Interviewer: The target is a beta/gamma crystallin 'Greek key' domain-containing protein from Streptomyces jumonjinensis.

Target sequence: MALTGAAMAMTLTFTTPGTAEATPQTMSIGSGAEVVAIAYEHTLFQGDALYIYGDDCRGSSWEQPLDWFPDGWNDRISSVTVRRWCSVVLYEHGSRGGLSMHLGRNGDYTNLHWFNDLASSLNLVQH

Starting minibinder: QERSEEERREILRGMLEFYAEQKAQGKPVDEAAVKAARSALEKGLSQEDFKRVWSLSNRAMQAAQ

Predicted structure:
Amino acid sequence: MALTGAAMAMTLTFTTPGTAEATPQTMSIGSGAEVVAIAYEHTLFQGDALYIYGDDCRGSSWEQPLDWFPDGWNDRISSVTVRRWCSVVLYEHGSRGGLSMHLGRNGDYTNLHWFNDLASSLNLVQH
Amino acid sequence: QERSEEERREILRGMLEFYAEQKAQGKPVDEAAVKAARSALEKGLSQEDFKRVWSLSNRAMQAAQ
Repeated sequence: MALTGAAMAMTLTFTTPGTAEATPQTMSIGSGAEVVAIAYEHTLFQGDALYIYGDDCRGSSWEQPLDWFPDGWNDRISSVTVRRWCSVVLYEHGSRGGLSMHLGRNGDYTNLHWFNDLASSLNLVQH
Repeated sequence: QERSEEERREILRGMLEFYAEQKAQGKPVDEAAVKAARSALEKGLSQEDFKRVWSLSNRAMQAAQ
């Protein structure tokens, strides 16, 4: 009698993961002494976070381009906090290409709306 | 590259939905931005008109913070 228990363990997982796609993980990018912005995977500052370091963004003509995001972060950002003297310009494509959205300093952008899941690069700027 | 006309229309509809939501919540709404988005959707959407509405709507979203 070979009917015993054969079905018990085998019925739980038939979703073969396809190609594993990179997913966002909480991490840091940029250079400088301060976290000047935080980008989040989901709206309302939920999900994994991308901590963005800068040098407080003071000074005329100061900028810090971040021309590519770490693996898993392209097309994933849906909310952003911006702090210090920085503004963030999000760009649709890498290397600051495509459509852009300017996020002014000291803002809590709980939902990027038509820009959700589009950003693939950014610039930190003052002004 | 450049967004297709259909993609631009979908973005404009999303902007109008955002404005409708803001109004329903009793929040101030930039009526010039609403008018521009609606006009662009109605008139057939040039790239130039789309970029102008894009800029107005981004400012409106930022002001709603």

Designer: Every structure and binding effect here is computed, not measured.

Interviewer: What does Q65D do? The binder's last residue, Gln65, rests against the target's Tyr109.

Designer: Predicted binding is weaker. Aspartate loses that contact and only grazes the target's Asp108 and Thr110. It is probably too short to cover the ring, and its charge may sit poorly near Asp108.

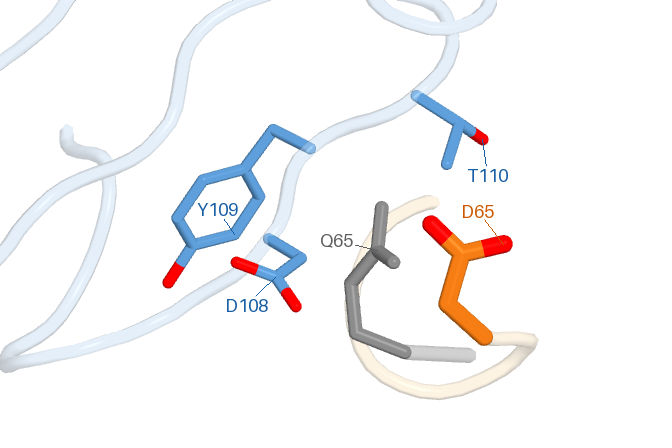
Q65D, with the old side chain gray, the new one orange, and target Asp108, Tyr109 and Thr110 blue. Here and below, any dashes link polar atoms that lie close in one sampled model; the description keeps to bonds found in a majority of the models.

Interviewer: And M15L, in the binder's first helix, where methionine lies against the target's Trp114?

Designer: Binding is predicted to be much weaker, and no reliable bound arrangement emerges. Leucine is also hydrophobic, but shorter and branched, so it may not follow the ring as flexible methionine can.

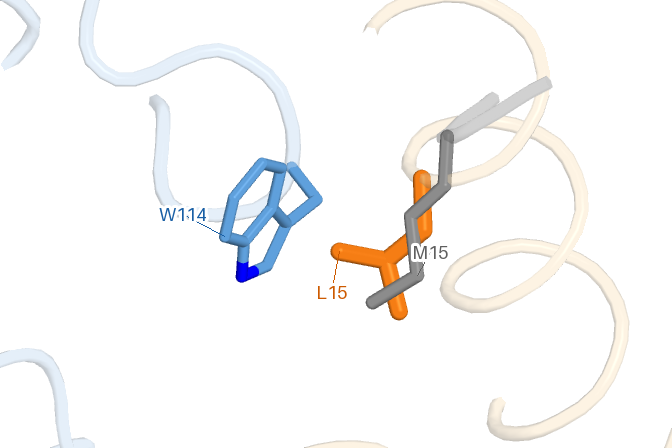
M15L beside target Trp114.

Interviewer: In the third helix, Met61 touches the target's Met101, His113 and Trp114. What about M61Y?

Designer: Predicted binding is stronger, and this becomes the working design. Tyrosine keeps those contacts, adds the target's Tyr109 and hydrogen-bonds to the backbone of its Asn111. Elsewhere, binder Ile11 gains target Leu118, while binder Asn58 loses target Met101. A broad ring with a polar tip seems to suit this partly aromatic patch.

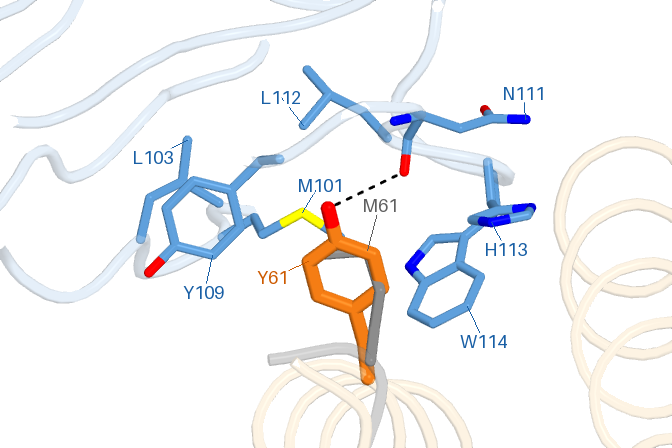
M61Y with target Met101, Tyr109, Asn111, His113 and Trp114.

Interviewer: Next, Y61D replaces that tyrosine, while F18M replaces a first-helix phenylalanine touching the target's His113 and Trp114.

Designer: The pair gives far weaker predicted binding, with no dependable placement. Two rings disappear and a charge enters a largely nonpolar patch, but I can't separate the effects.

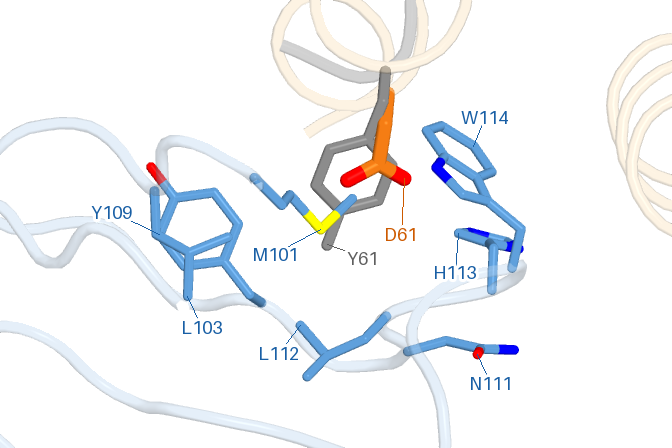
Y61D with target Met101, Tyr109, His113 and Trp114.

Interviewer: How does M15L fare now that Tyr61 is present? Met15 still meets the target's Trp114.

Designer: Again, predicted binding is much weaker and the placement uncertain. Tyrosine evidently doesn't compensate for changing the methionine.

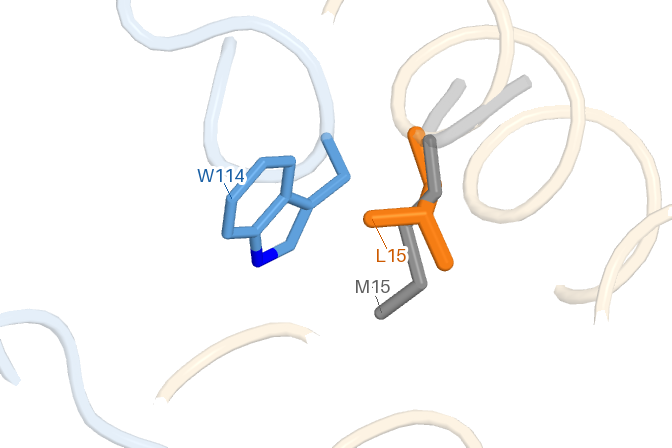
M15L and target Trp114.

Interviewer: Take W54K. This third-helix tryptophan contacts the target's Leu99, Trp114 and Phe115, and hydrogen-bonds to its Ser100 backbone.

Designer: Modelled binding weakens sharply, leaving no trustworthy complex. Lysine presumably trades a broad nonpolar surface for a charge that is costly to bury.

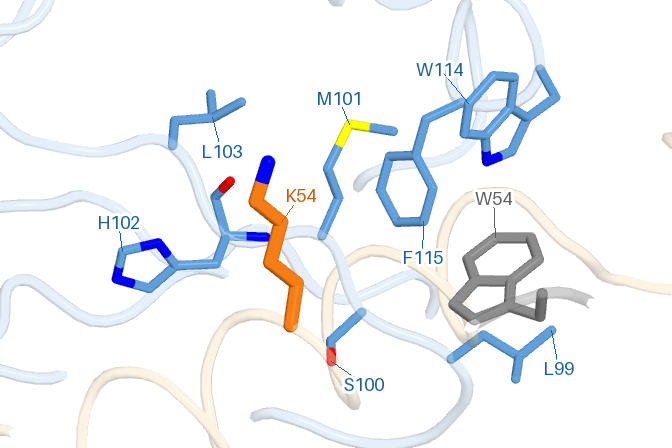
W54K laid onto the earlier design's pose, with target Leu99, Ser100, Trp114 and Phe115.

Interviewer: What about W54F at the same spot, together with A40V? Ala40, in the second helix, has no steady target contact.

Designer: Predicted binding is stronger, and both mutations join the working design. Phenylalanine keeps the target's Leu99, Trp114 and Phe115 but gives up the hydrogen bond. Val40 makes no steady contact either. The smaller ring may fit better, though this variant alone can't assign credit.

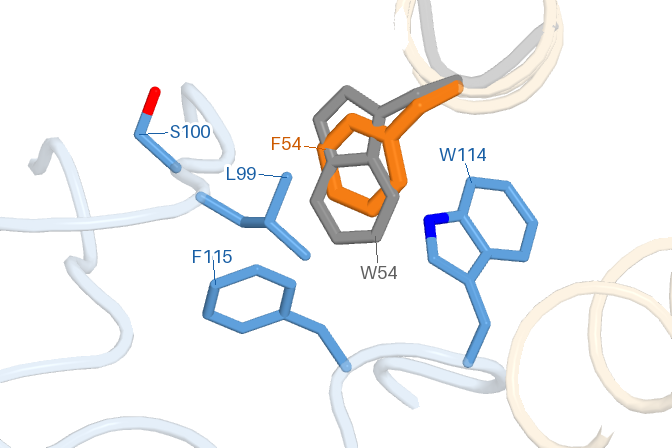
W54F with target Leu99, Ser100, Trp114 and Phe115.

Interviewer: F18L comes with E21H. Both are in the first helix, where Phe18 meets the target's His113 and Trp114, and Glu21 just brushes His113.

Designer: Together they make predicted binding far weaker, with no convincing complex. I suspect the lost ring, since Phe18 has more contact, but neither mutation is isolated.

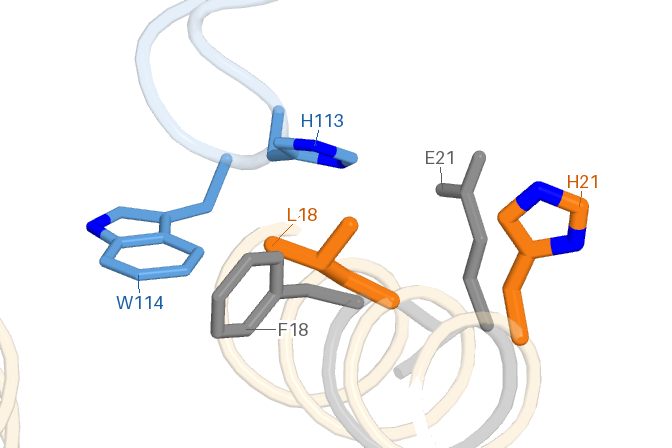
F18L and E21H laid onto the earlier design's pose, with target His113 and Trp114.

Interviewer: Suppose the methionine against the target's Trp114 becomes lysine, M15K?

Designer: Expected binding is much weaker, and the binder finds no clear position. Lysine is long and flexible too, but its charged tip probably suits this close nonpolar contact poorly.

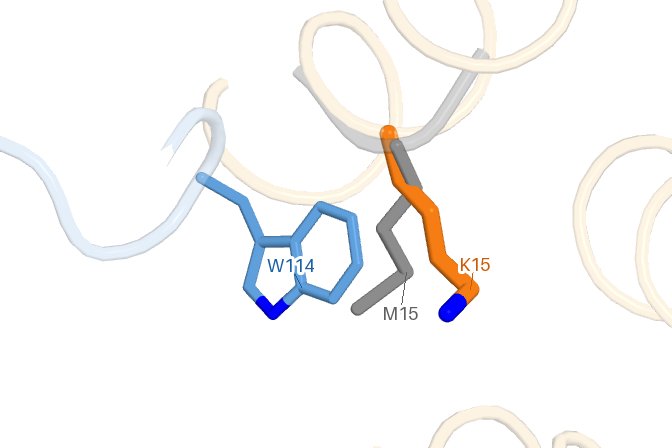
M15K laid onto the earlier design's pose, beside target Trp114.

Interviewer: And M15Y, offering that tryptophan a ring in place of methionine?

Designer: That also greatly weakens predicted binding and leaves the placement unresolved. With leucine and lysine, it suggests a space that needs something slender, flexible and uncharged.

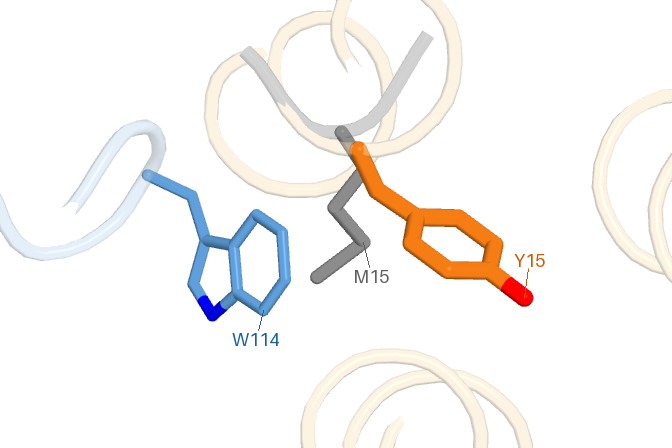
M15Y next to target Trp114.

Interviewer: In the binder's opening loop, Arg3 touches the target's Glu92 and forms a salt bridge with it. What does R3P do?

Designer: It strengthens predicted binding, so the working design takes it. Proline only skims the target's Leu99, the salt bridge is gone, and binder Glu7 now sits near the like-charged Glu92. These contacts don't explain the gain. Proline might steady the lead-in to the helix, but that is a guess.

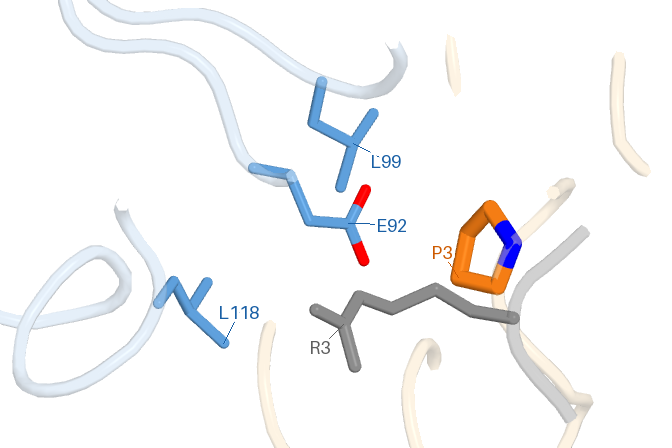
R3P with target Glu92, Leu99 and Leu118.

Interviewer: F54W restores tryptophan, where phenylalanine now touches the target's Leu99, Ser100, Trp114 and Phe115. What happens?

Designer: Predicted binding comes out weaker. The hydrogen bond to the Ser100 backbone returns, but packing against that serine goes, as does binder Gln1's contact with target His93. This isolates position 54 and favors phenylalanine, perhaps because its fit outweighs a hydrogen bond.

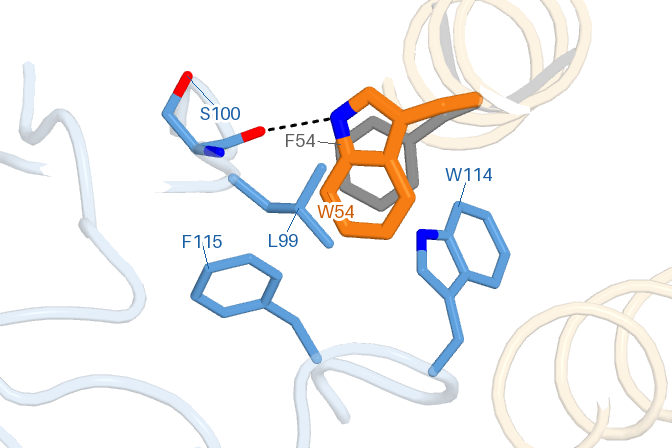
F54W with target Leu99, Ser100, Trp114 and Phe115.

Interviewer: What of E21F with S57F? Glu21 lightly touches the target's His113, and Ser57, in the third helix, sits against its Trp114.

Designer: Predicted binding is far weaker, without a credible bound arrangement. A ring replacing the small serine could crowd Trp114, although the other mutation may contribute.

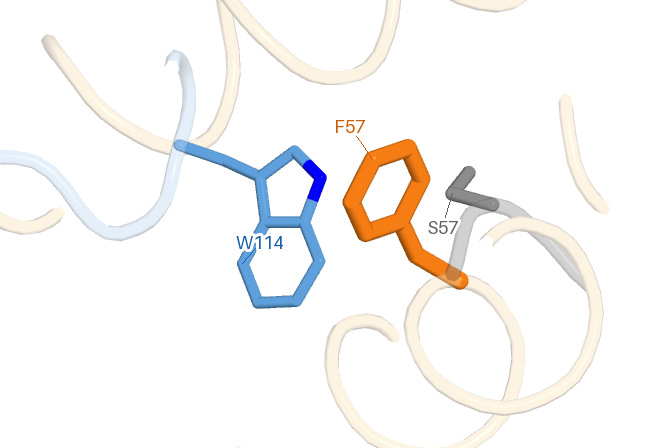
S57F beside target Trp114.

Interviewer: Then F18S with Y61I? Both rings contact the target's His113 and Trp114, and Tyr61 also reaches Met101, Tyr109 and the Asn111 backbone.

Designer: Binding becomes much weaker in the prediction, with no settled position. Serine offers little nonpolar surface, and isoleucine lacks tyrosine's reach and hydroxyl. Either could be responsible.

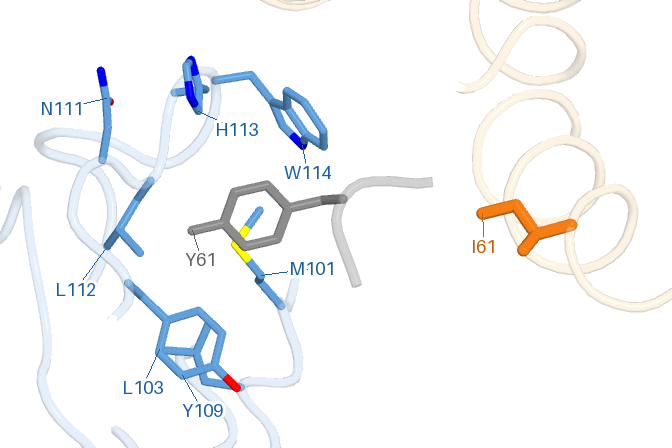
Y61I laid onto the earlier design's pose, with target Met101, Tyr109, His113 and Trp114.

Interviewer: Asn58, in the third helix, hydrogen-bonds to the target's Ser100 backbone and to Trp114. How about N58R?

Designer: The result is far weaker predicted binding and no reliable complex. Asparagine's compact amide can both donate and accept hydrogen bonds, while arginine is probably too long to serve the same partners.

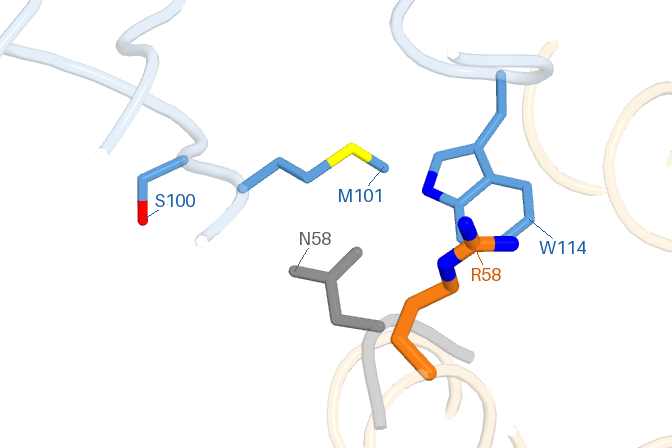
N58R laid onto the earlier design's pose, with target Ser100, Met101 and Trp114.

Interviewer: And F54L, changing the ring against the target's Leu99, Ser100, Trp114 and Phe115?

Designer: Predicted binding turns much weaker, and the placement is unclear. Being hydrophobic seems insufficient, since only the two aromatic residues at this position give a well-defined complex.

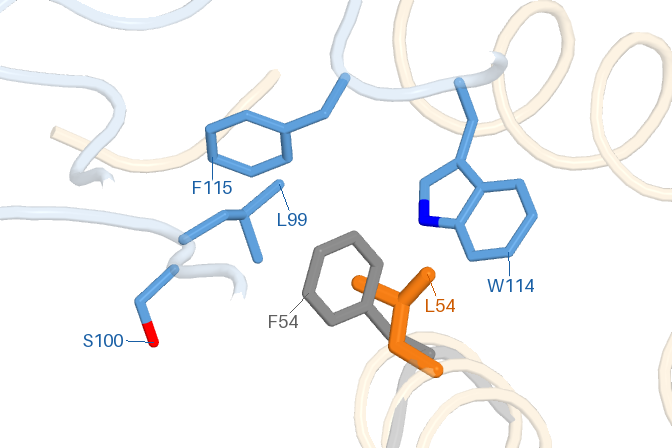
F54L laid onto the earlier design's pose, with target Leu99, Ser100, Trp114 and Phe115.

Interviewer: Which design is best overall?

Designer: The one carrying R3P, A40V, W54F and M61Y. Its predicted binding is much stronger than the starting design's, and its modelled interface is well defined.

Final sequence: QEPSEEERREILRGMLEFYAEQKAQGKPVDEAAVKAARSVLEKGLSQEDFKRVFSLSNRAYQAAQ

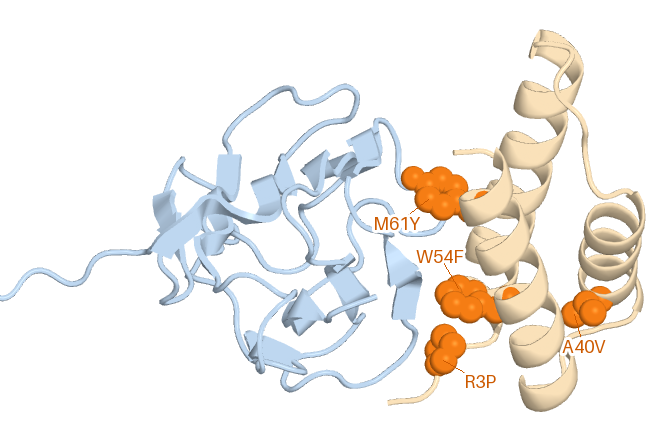
The final complex, with the target pale blue, the binder pale orange, and side chains that differ from the start as orange spheres.

Interviewer: So what does this target want from a binder?

Designer: The predictions favor a close fit around its Trp114, which binder residues Ile11, Met15, Phe18, Phe54, Ser57, Asn58 and Tyr61 all contact. They favor flexible methionine at 15, phenylalanine at 54 against the target's Leu99 and Phe115, compact asparagine at 58 for hydrogen bonding, and tyrosine at 61 to reach its Tyr109 and Asn111 backbone. A ring at 18 and a small residue at 57 look worth keeping, though both change only in paired mutations.

At the edges, glutamine is preferred to aspartate at 65, and proline to arginine at 3 despite the lost salt bridge. Val40 has no demonstrated benefit of its own. The predictions argue against placing charges around the target's Trp114, and against assuming that one hydrophobic side chain can stand in for another.